The target was actinodefensin-associated protein B from Streptosporangiaceae, or possibly a single domain of it.

Target sequence: MSARVAPHIILTPLPLGGAIMMDKLTLGTAELGEAEMTLLRSILEGAERPQGELVEQMRHIGWLIVEGND

Starting minibinder sequence: SIELLKEVAYTQYALVARKIRKLKKEGFSDDDPMIKLSKKIIKILKKLLKNPNEEFFEELEKAVEEYDSKYGKGDEMAEMLKKQIEKYKKNN

Co-folded model of the target and the binder:
Amino acid sequence: MSARVAPHIILTPLPLGGAIMMDKLTLGTAELGEAEMTLLRSILEGAERPQGELVEQMRHIGWLIVEGND
Amino acid sequence: SIELLKEVAYTQYALVARKIRKLKKEGFSDDDPMIKLSKKIIKILKKLLKNPNEEFFEELEKAVEEYDSKYGKGDEMAEMLKKQIEKYKKNN
Repeated sequence: MSARVAPHIILTPLPLGGAIMMDKLTLGTAELGEAEMTLLRSILEGAERPQGELVEQMRHIGWLIVEGND
Repeated sequence: SIELLKEVAYTQYALVARKIRKLKKEGFSDDDPMIKLSKKIIKILKKLLKNPNEEFFEELEKAVEEYDSKYGKGDEMAEMLKKQIEKYKKNN
């Protein structure tokens, strides 16, 4: 399984840790804490499987796309 | 390009919205001049996203410089806003 951020979402890493996500279609934003951003980065790089509460929430709102079945 | 200008505007919008949320959480009121200036930047960014053009970009530049001069010392957001403006200007 692999994951990527949806094309309408901007992920902006913050210098002191964490990140902000921006939905270009709705102007909605959400903040990721340092631990959440570390996990998300590992998932996007393929070092972790795309699973867990954060992933499910992001999939549900259409911000993360998970591909593949194993 | 128009796409780069919009990407800069989206990114700055997210950063300023985050700052306003954090300030309100810390107890700043809507009457606070830092919040007022931040909301002014939000309004300019919304105009820029709706109608990308150089006049609105110049308006944005002036508002960001005002923010930086008044509140920018040691401020993470001020540095990121300025970097986004420079990113656009280097491609212009």

All structures and effects on binding reported here were computed, and none was measured.

The first design, Y10W with A14V, was predicted to be highly unfavorable for binding relative to the starting binder, which served as the template. In the template's first helix, Y10 rested against target I10, K24 and L27, and A14 against target I20 and M22. The variant could not be placed reliably on the target. Both mutations added bulk, so crowding was a plausible cause.

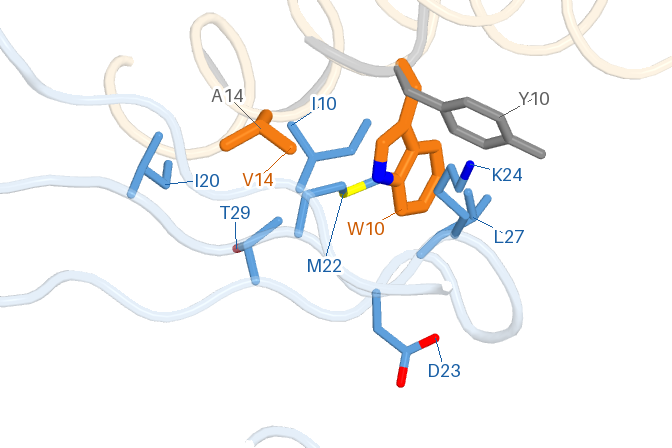
Y10W and A14V superimposed on the template's pose near target I10, I20, M22, K24 and L27, with old side chains gray, new ones orange and target residues blue. Throughout, dashed lines are the polar contacts of just the one model drawn; the discussion ignores those that don't recur across predictions.

In the E7I/Y10F variant, predicted recognition of the target was much poorer. Binder E7 had only grazed target I10 and K24, while phenylalanine kept the ring of binder Y10 but lacked its hydroxyl. With no dependable model of the complex, the loss of that hydroxyl could not be separated from the loss of the charge.

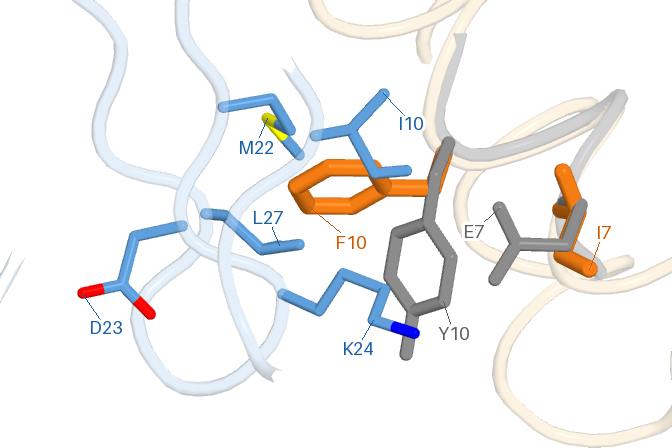
E7I and Y10F overlaid on the template's pose, with target I10, M22, K24 and L27.

On the next prediction, E7Q with R21H would make binding weaker. Binder R21, in the first helix, had formed a hydrogen bond to target T29, which the shorter histidine might not reach. The binding mode became uncertain, however, and neutralizing binder E7 could also have contributed.

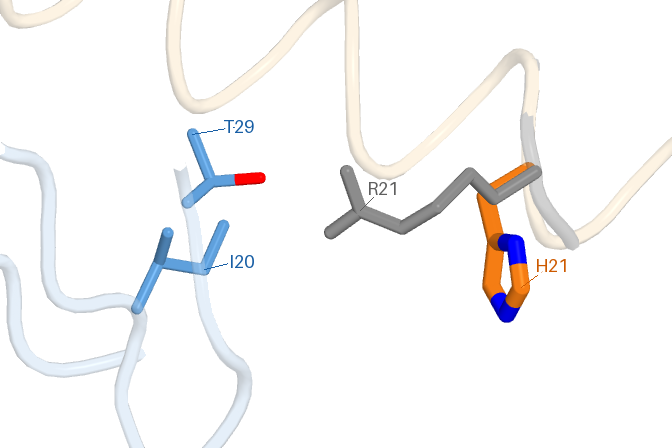
Binder R21H beside target I20 and T29.

After Y13V and E76A, the binder was expected to lose affinity relative to the template. Y13 in its first helix had covered target M22 and L27, and E76 in its fourth had leaned on the target's loop residue P15. No clear pose emerged, perhaps because the shorter side chains left these nonpolar surfaces exposed.

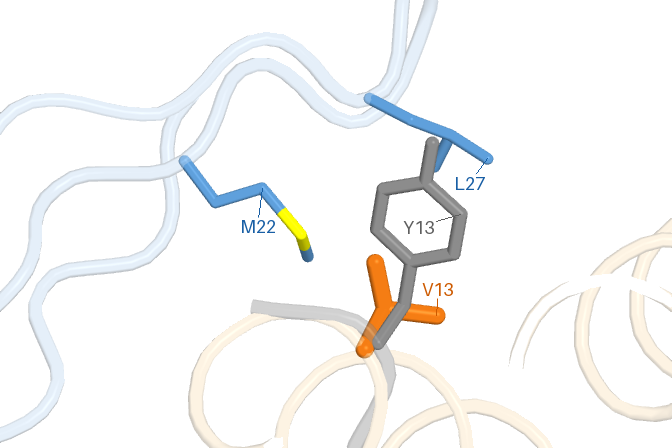
Binder Y13V beside target M22 and L27.

The combination of Y13G and M80V was computed to be strongly unfavorable for binding, and its position on the target was unresolved. Glycine removed the binder ring that had met target M22 and L27, while valine shortened M80, which had extended from the fourth helix to target L14 and P15. Both residues also suit helices poorly, which may have compounded any lost packing.

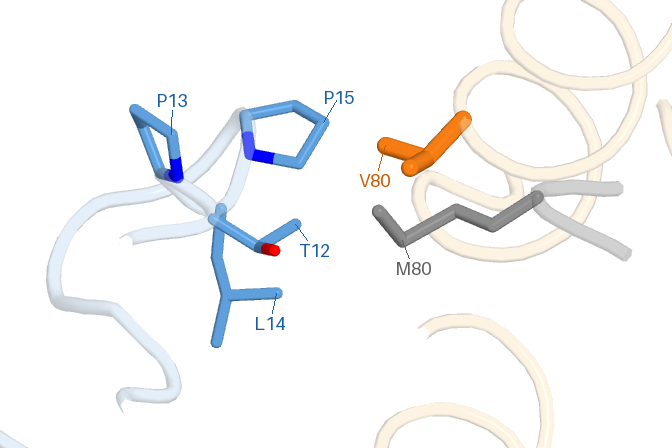
Binder M80V near target T12, P13, L14 and P15.

In the E7S/Y10F/M80L variant, modelled recognition was far poorer. Although the mutations at binder positions 10 and 80 were conservative, no credible complex was obtained. Hydrophobicity alone might therefore have been insufficient against target I10, K24 and L27, or against L14 and P15, though binder E7 had again changed as well.

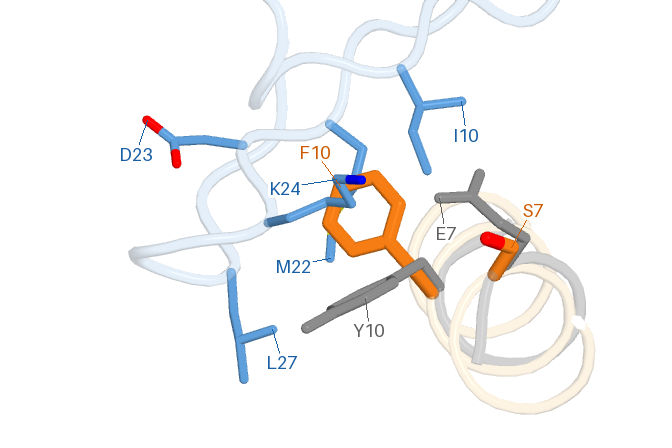
E7S and Y10F superimposed on the template's pose near target I10, M22, K24 and L27.

According to the prediction, Y10K with E76N would weaken binding greatly. Lysine replaced the binder's aromatic ring with a positive charge near target K24 and the nonpolar I10 and L27, a likely mismatch. Asparagine shortened the binder side chain that had met target P15. The variant had no well-defined pose in which to examine either effect.

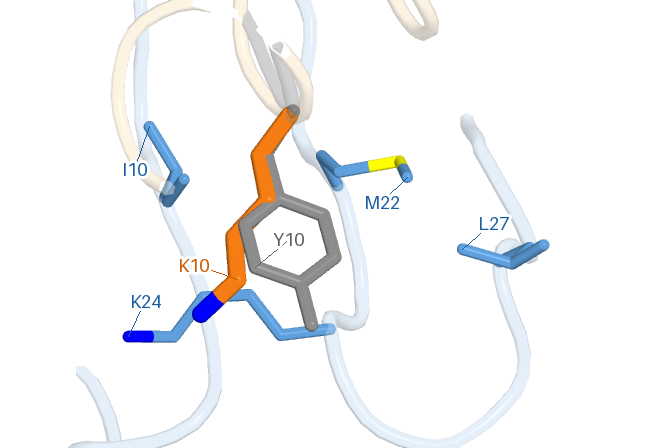
Binder Y10K laid over the template's pose, with target I10, M22, K24 and L27.

With E7Q and A14Q, the binder showed a large loss in predicted affinity and could not be positioned with certainty. Binder A14 had presented only a methyl group to target I20 and M22. Glutamine, like valine before it, may have been too large for that space, although the accompanying E7Q left this unproven.

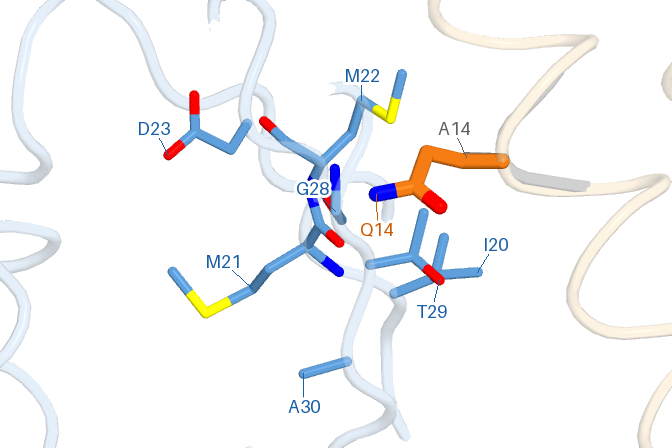
Binder A14Q overlaid on the template's pose near target I20, M22 and T29.

Y10V together with Y13L was predicted to be very unfavorable for binding, and the arrangement of the complex was left in doubt. The two binder tyrosines lay about a helical turn apart and jointly covered target I10, M22, K24 and L27. Smaller aliphatic side chains probably could not reproduce their broad, flat surface.

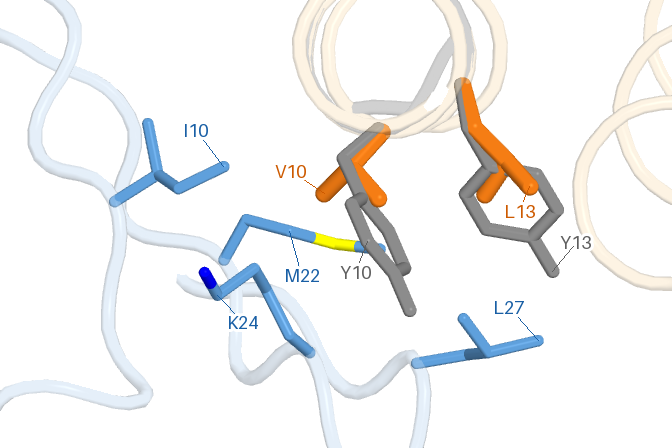
Y10V and Y13L superimposed on the template's pose, with target I10, M22, K24 and L27.

In the K22R/E76M variant, predicted recognition of the target was better. K22, in the binder's first helix, had made no consistent contact, whereas R22 formed a salt bridge to target E31, already the partner of binder R18. Binder M76 kept the glutamate's contact with target P15 and also reached target L14, a nonpolar pair well suited to methionine. Either mutation could have supplied the gain, and both were carried into the new template.

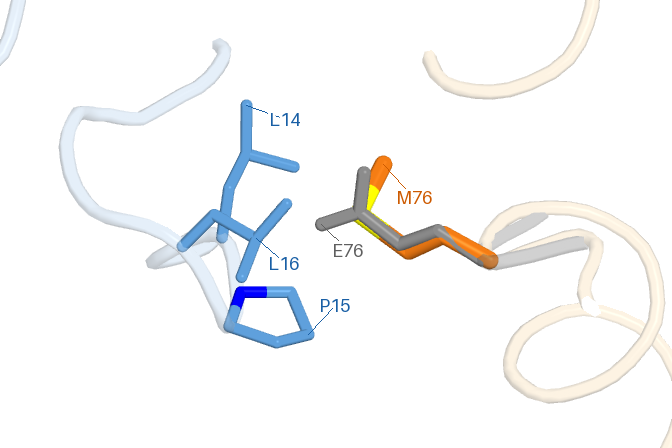
Binder E76M beside target L14, P15 and L16.

On this template, R18K with R22K was predicted to make binding much weaker, and no trustworthy pose remained. Both binder arginines had paired with target E31, and R18 had also lain against target L14 and I20. Since lysine preserved the charge, the reach and hydrogen-bonding geometry of arginine appeared to matter.

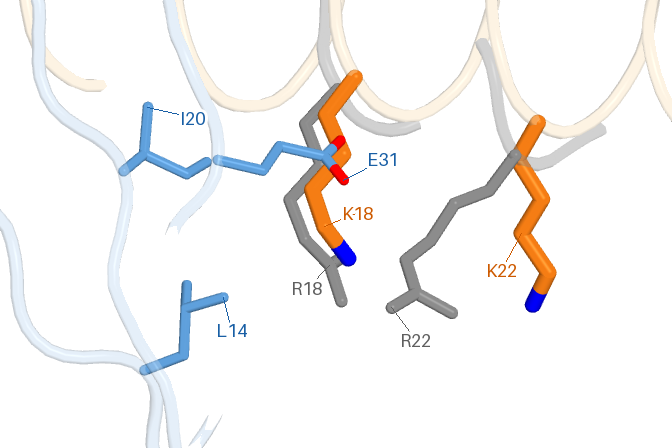
Binder R18K and R22K near target L14, I20 and E31.

After Y10L and A14L, computed affinity fell far below that of the template. Binder Y10 had by then contacted target M22 as well as I10, K24 and L27, and binder A14 still met target I20 and M22. The variant's placement was unreliable, consistent with too little coverage at the first position, too much bulk at the second, or both.

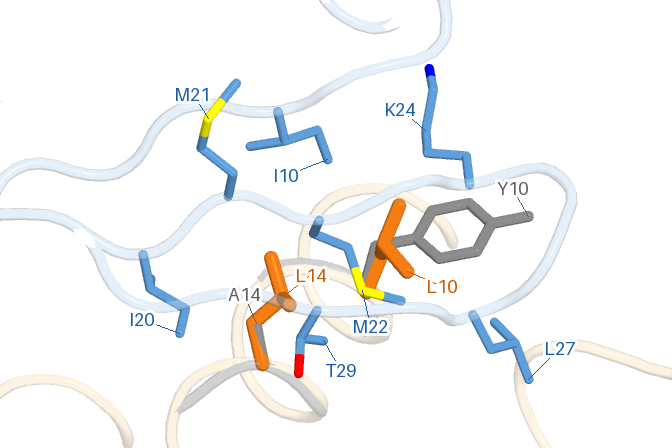
Y10L and A14L laid over the template's pose near target I10, I20, M22, K24 and L27.

The pair L49Q and M80Q was calculated to be highly unfavorable for binding, with no settled binding mode. L49, in the binder's second helix, had only brushed target L27, while binder M80 had sat against target L14 and P15. Polar amides were probably ill suited to these nonpolar neighbors, and replacing L49 might also have disturbed the binder's own packing.

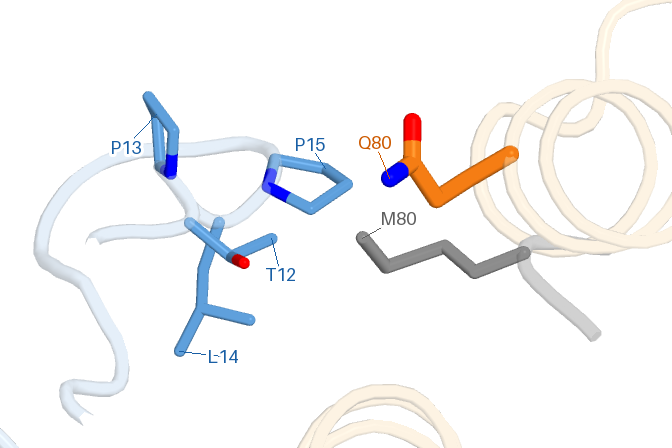
Binder M80Q near target T12, P13, L14 and P15.

In the Y13A/R22K variant, recognition was predicted to be much poorer, and the complex could not be modelled convincingly. Alanine removed the binder ring lying over target M22 and L27, and lysine replaced an arginine paired with target E31. Because the starting binder had adopted a pose with K22, suspicion fell more on Y13A, although the two were not separated.

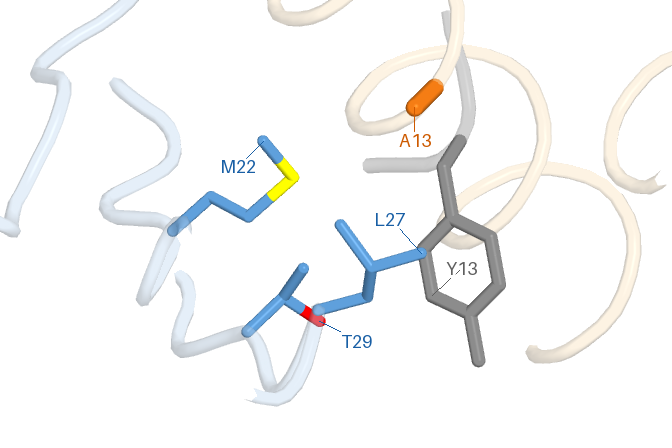
Binder Y13A beside target M22, L27 and T29.

By the next prediction, A14G with M76E would leave binding about the same. Binder G14 only skimmed target I20, M22 and T29, while binder L15 came to rest on target I20. The restored binder E76 lost target L14 but kept P15, and it both touched L16 and hydrogen-bonded to its backbone. These new contacts may have offset the losses, and position 14 apparently tolerated a smaller residue. Neither mutation was retained.

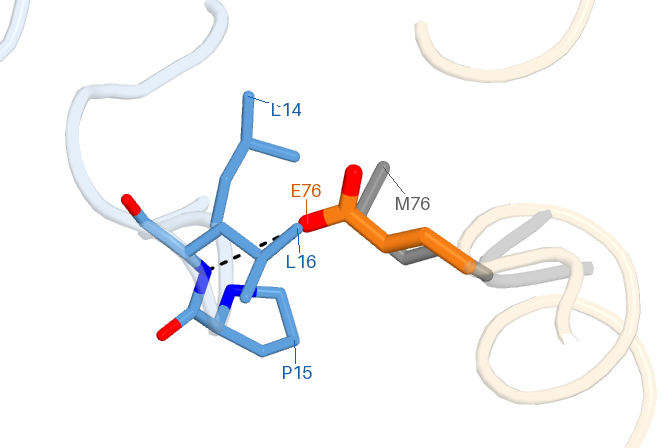
Binder M76E with target L14, P15 and L16.

After F56N and M76E, predicted affinity was on a par with the template, which was kept. Position 56, in the binder's third helix, made no lasting target contact as either residue. Binder E76 met target P15 but not L14, and binder T11 settled against target T12. This second neutral outcome with M76E suggested that methionine was dispensable and that R22 may have supplied more of the earlier gain.

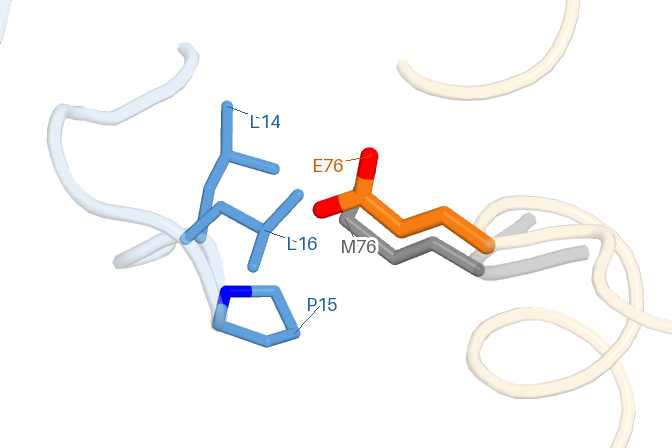
The M76E mutation in the binder, shown near target L14, P15 and L16.

T11I combined with L49I was predicted to be favorable for binding. In the binder's first helix, T11 had lightly touched target I10 and T12, whereas I11 packed against target I10, a good nonpolar match. Binder I49 remained as marginal to target L27 as the leucine had been. The contacts thus pointed to T11I, without isolating it, and both mutations entered the template.

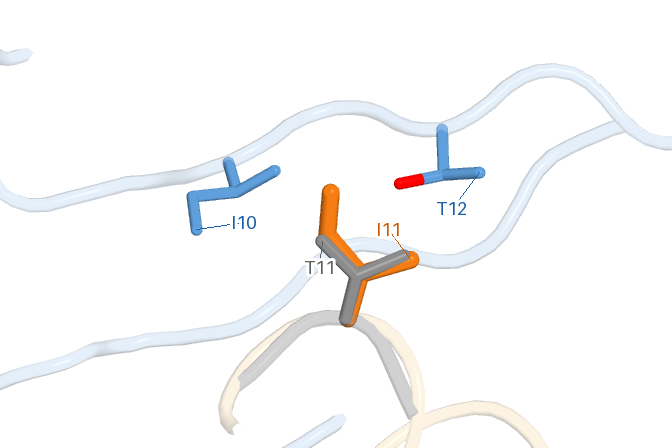
Binder T11I beside target I10 and T12.

In the L15F/A17M/A78V variant, modelled recognition was better, and all three mutations were kept. In the binder's first helix, L15 had made only slight contact with target L14 and I20, while the broader F15 lay across target T12, L14 and I20. Binder M17 just reached target T29, which A17 had not, and position 78 in the fourth helix still had no regular target contact. Neighboring binder residues also shifted: A14 exchanged target I20 for T29, R21 gained a hydrogen bond to the T29 backbone, and R18 and M80 lost contact with target L14. The phenyl ring seemed to have taken over this nonpolar patch, although its contribution was not tested alone.

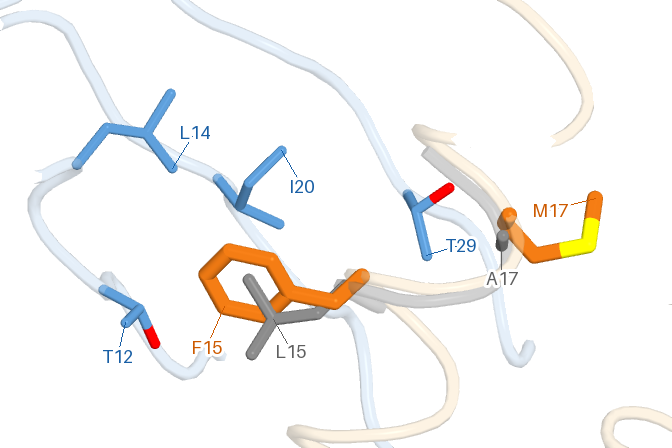
Binder L15F and A17M near target T12, L14, I20 and T29.

This last design was the best overall. It carried T11I, L15F, A17M, K22R, L49I, E76M and A78V, had a confidently modelled interface, and was predicted to bind far better than the starting binder.

Final sequence: SIELLKEVAYIQYAFVMRKIRRLKKEGFSDDDPMIKLSKKIIKILKKLIKNPNEEFFEELEKAVEEYDSKYGKGDMMVEMLKKQIEKYKKNN

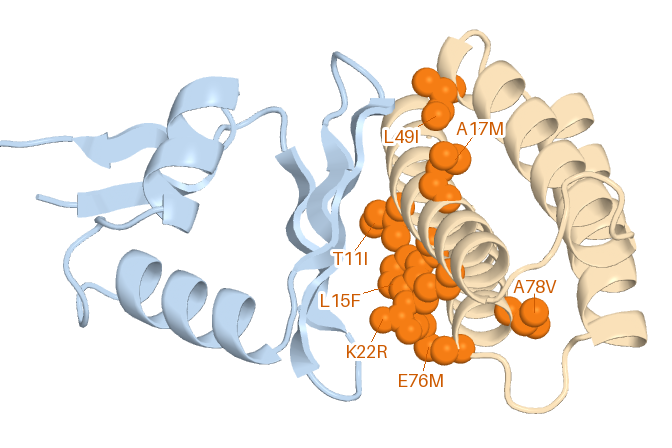
The final complex, with the target pale blue, the binder pale orange and the side chains that differ from the start as orange spheres.

Taken together, the predictions favored a binder whose first helix covered the target's largely nonpolar strands with aromatic rings, flanked by arginines for the polar residues. Tyrosine was preferred at binder position 10, where it finally lay on target I10, M22, K24 and L27 and hydrogen-bonded to the K24 backbone, and at position 13, over target M22, L27 and T29. Between the rings, binder position 14 suited a small residue such as alanine. Larger hydrophobic side chains at binder positions 11 and 15 accompanied predicted gains, with isoleucine on target I10 and phenylalanine on target T12, L14 and I20. Arginine was favored at binder positions 18 and 22, paired with target E31, and at 21, hydrogen-bonded to target T29. In the fourth helix, position 76 accepted methionine or glutamate beside target P15.

The predictions argued against replacing either tyrosine, enlarging A14, shortening the arginines or substituting M80, although M80 had lost its contact with target L14 by the end. Because every design combined mutations, these preferences remained inferences, best supported where different replacements at one position fared alike.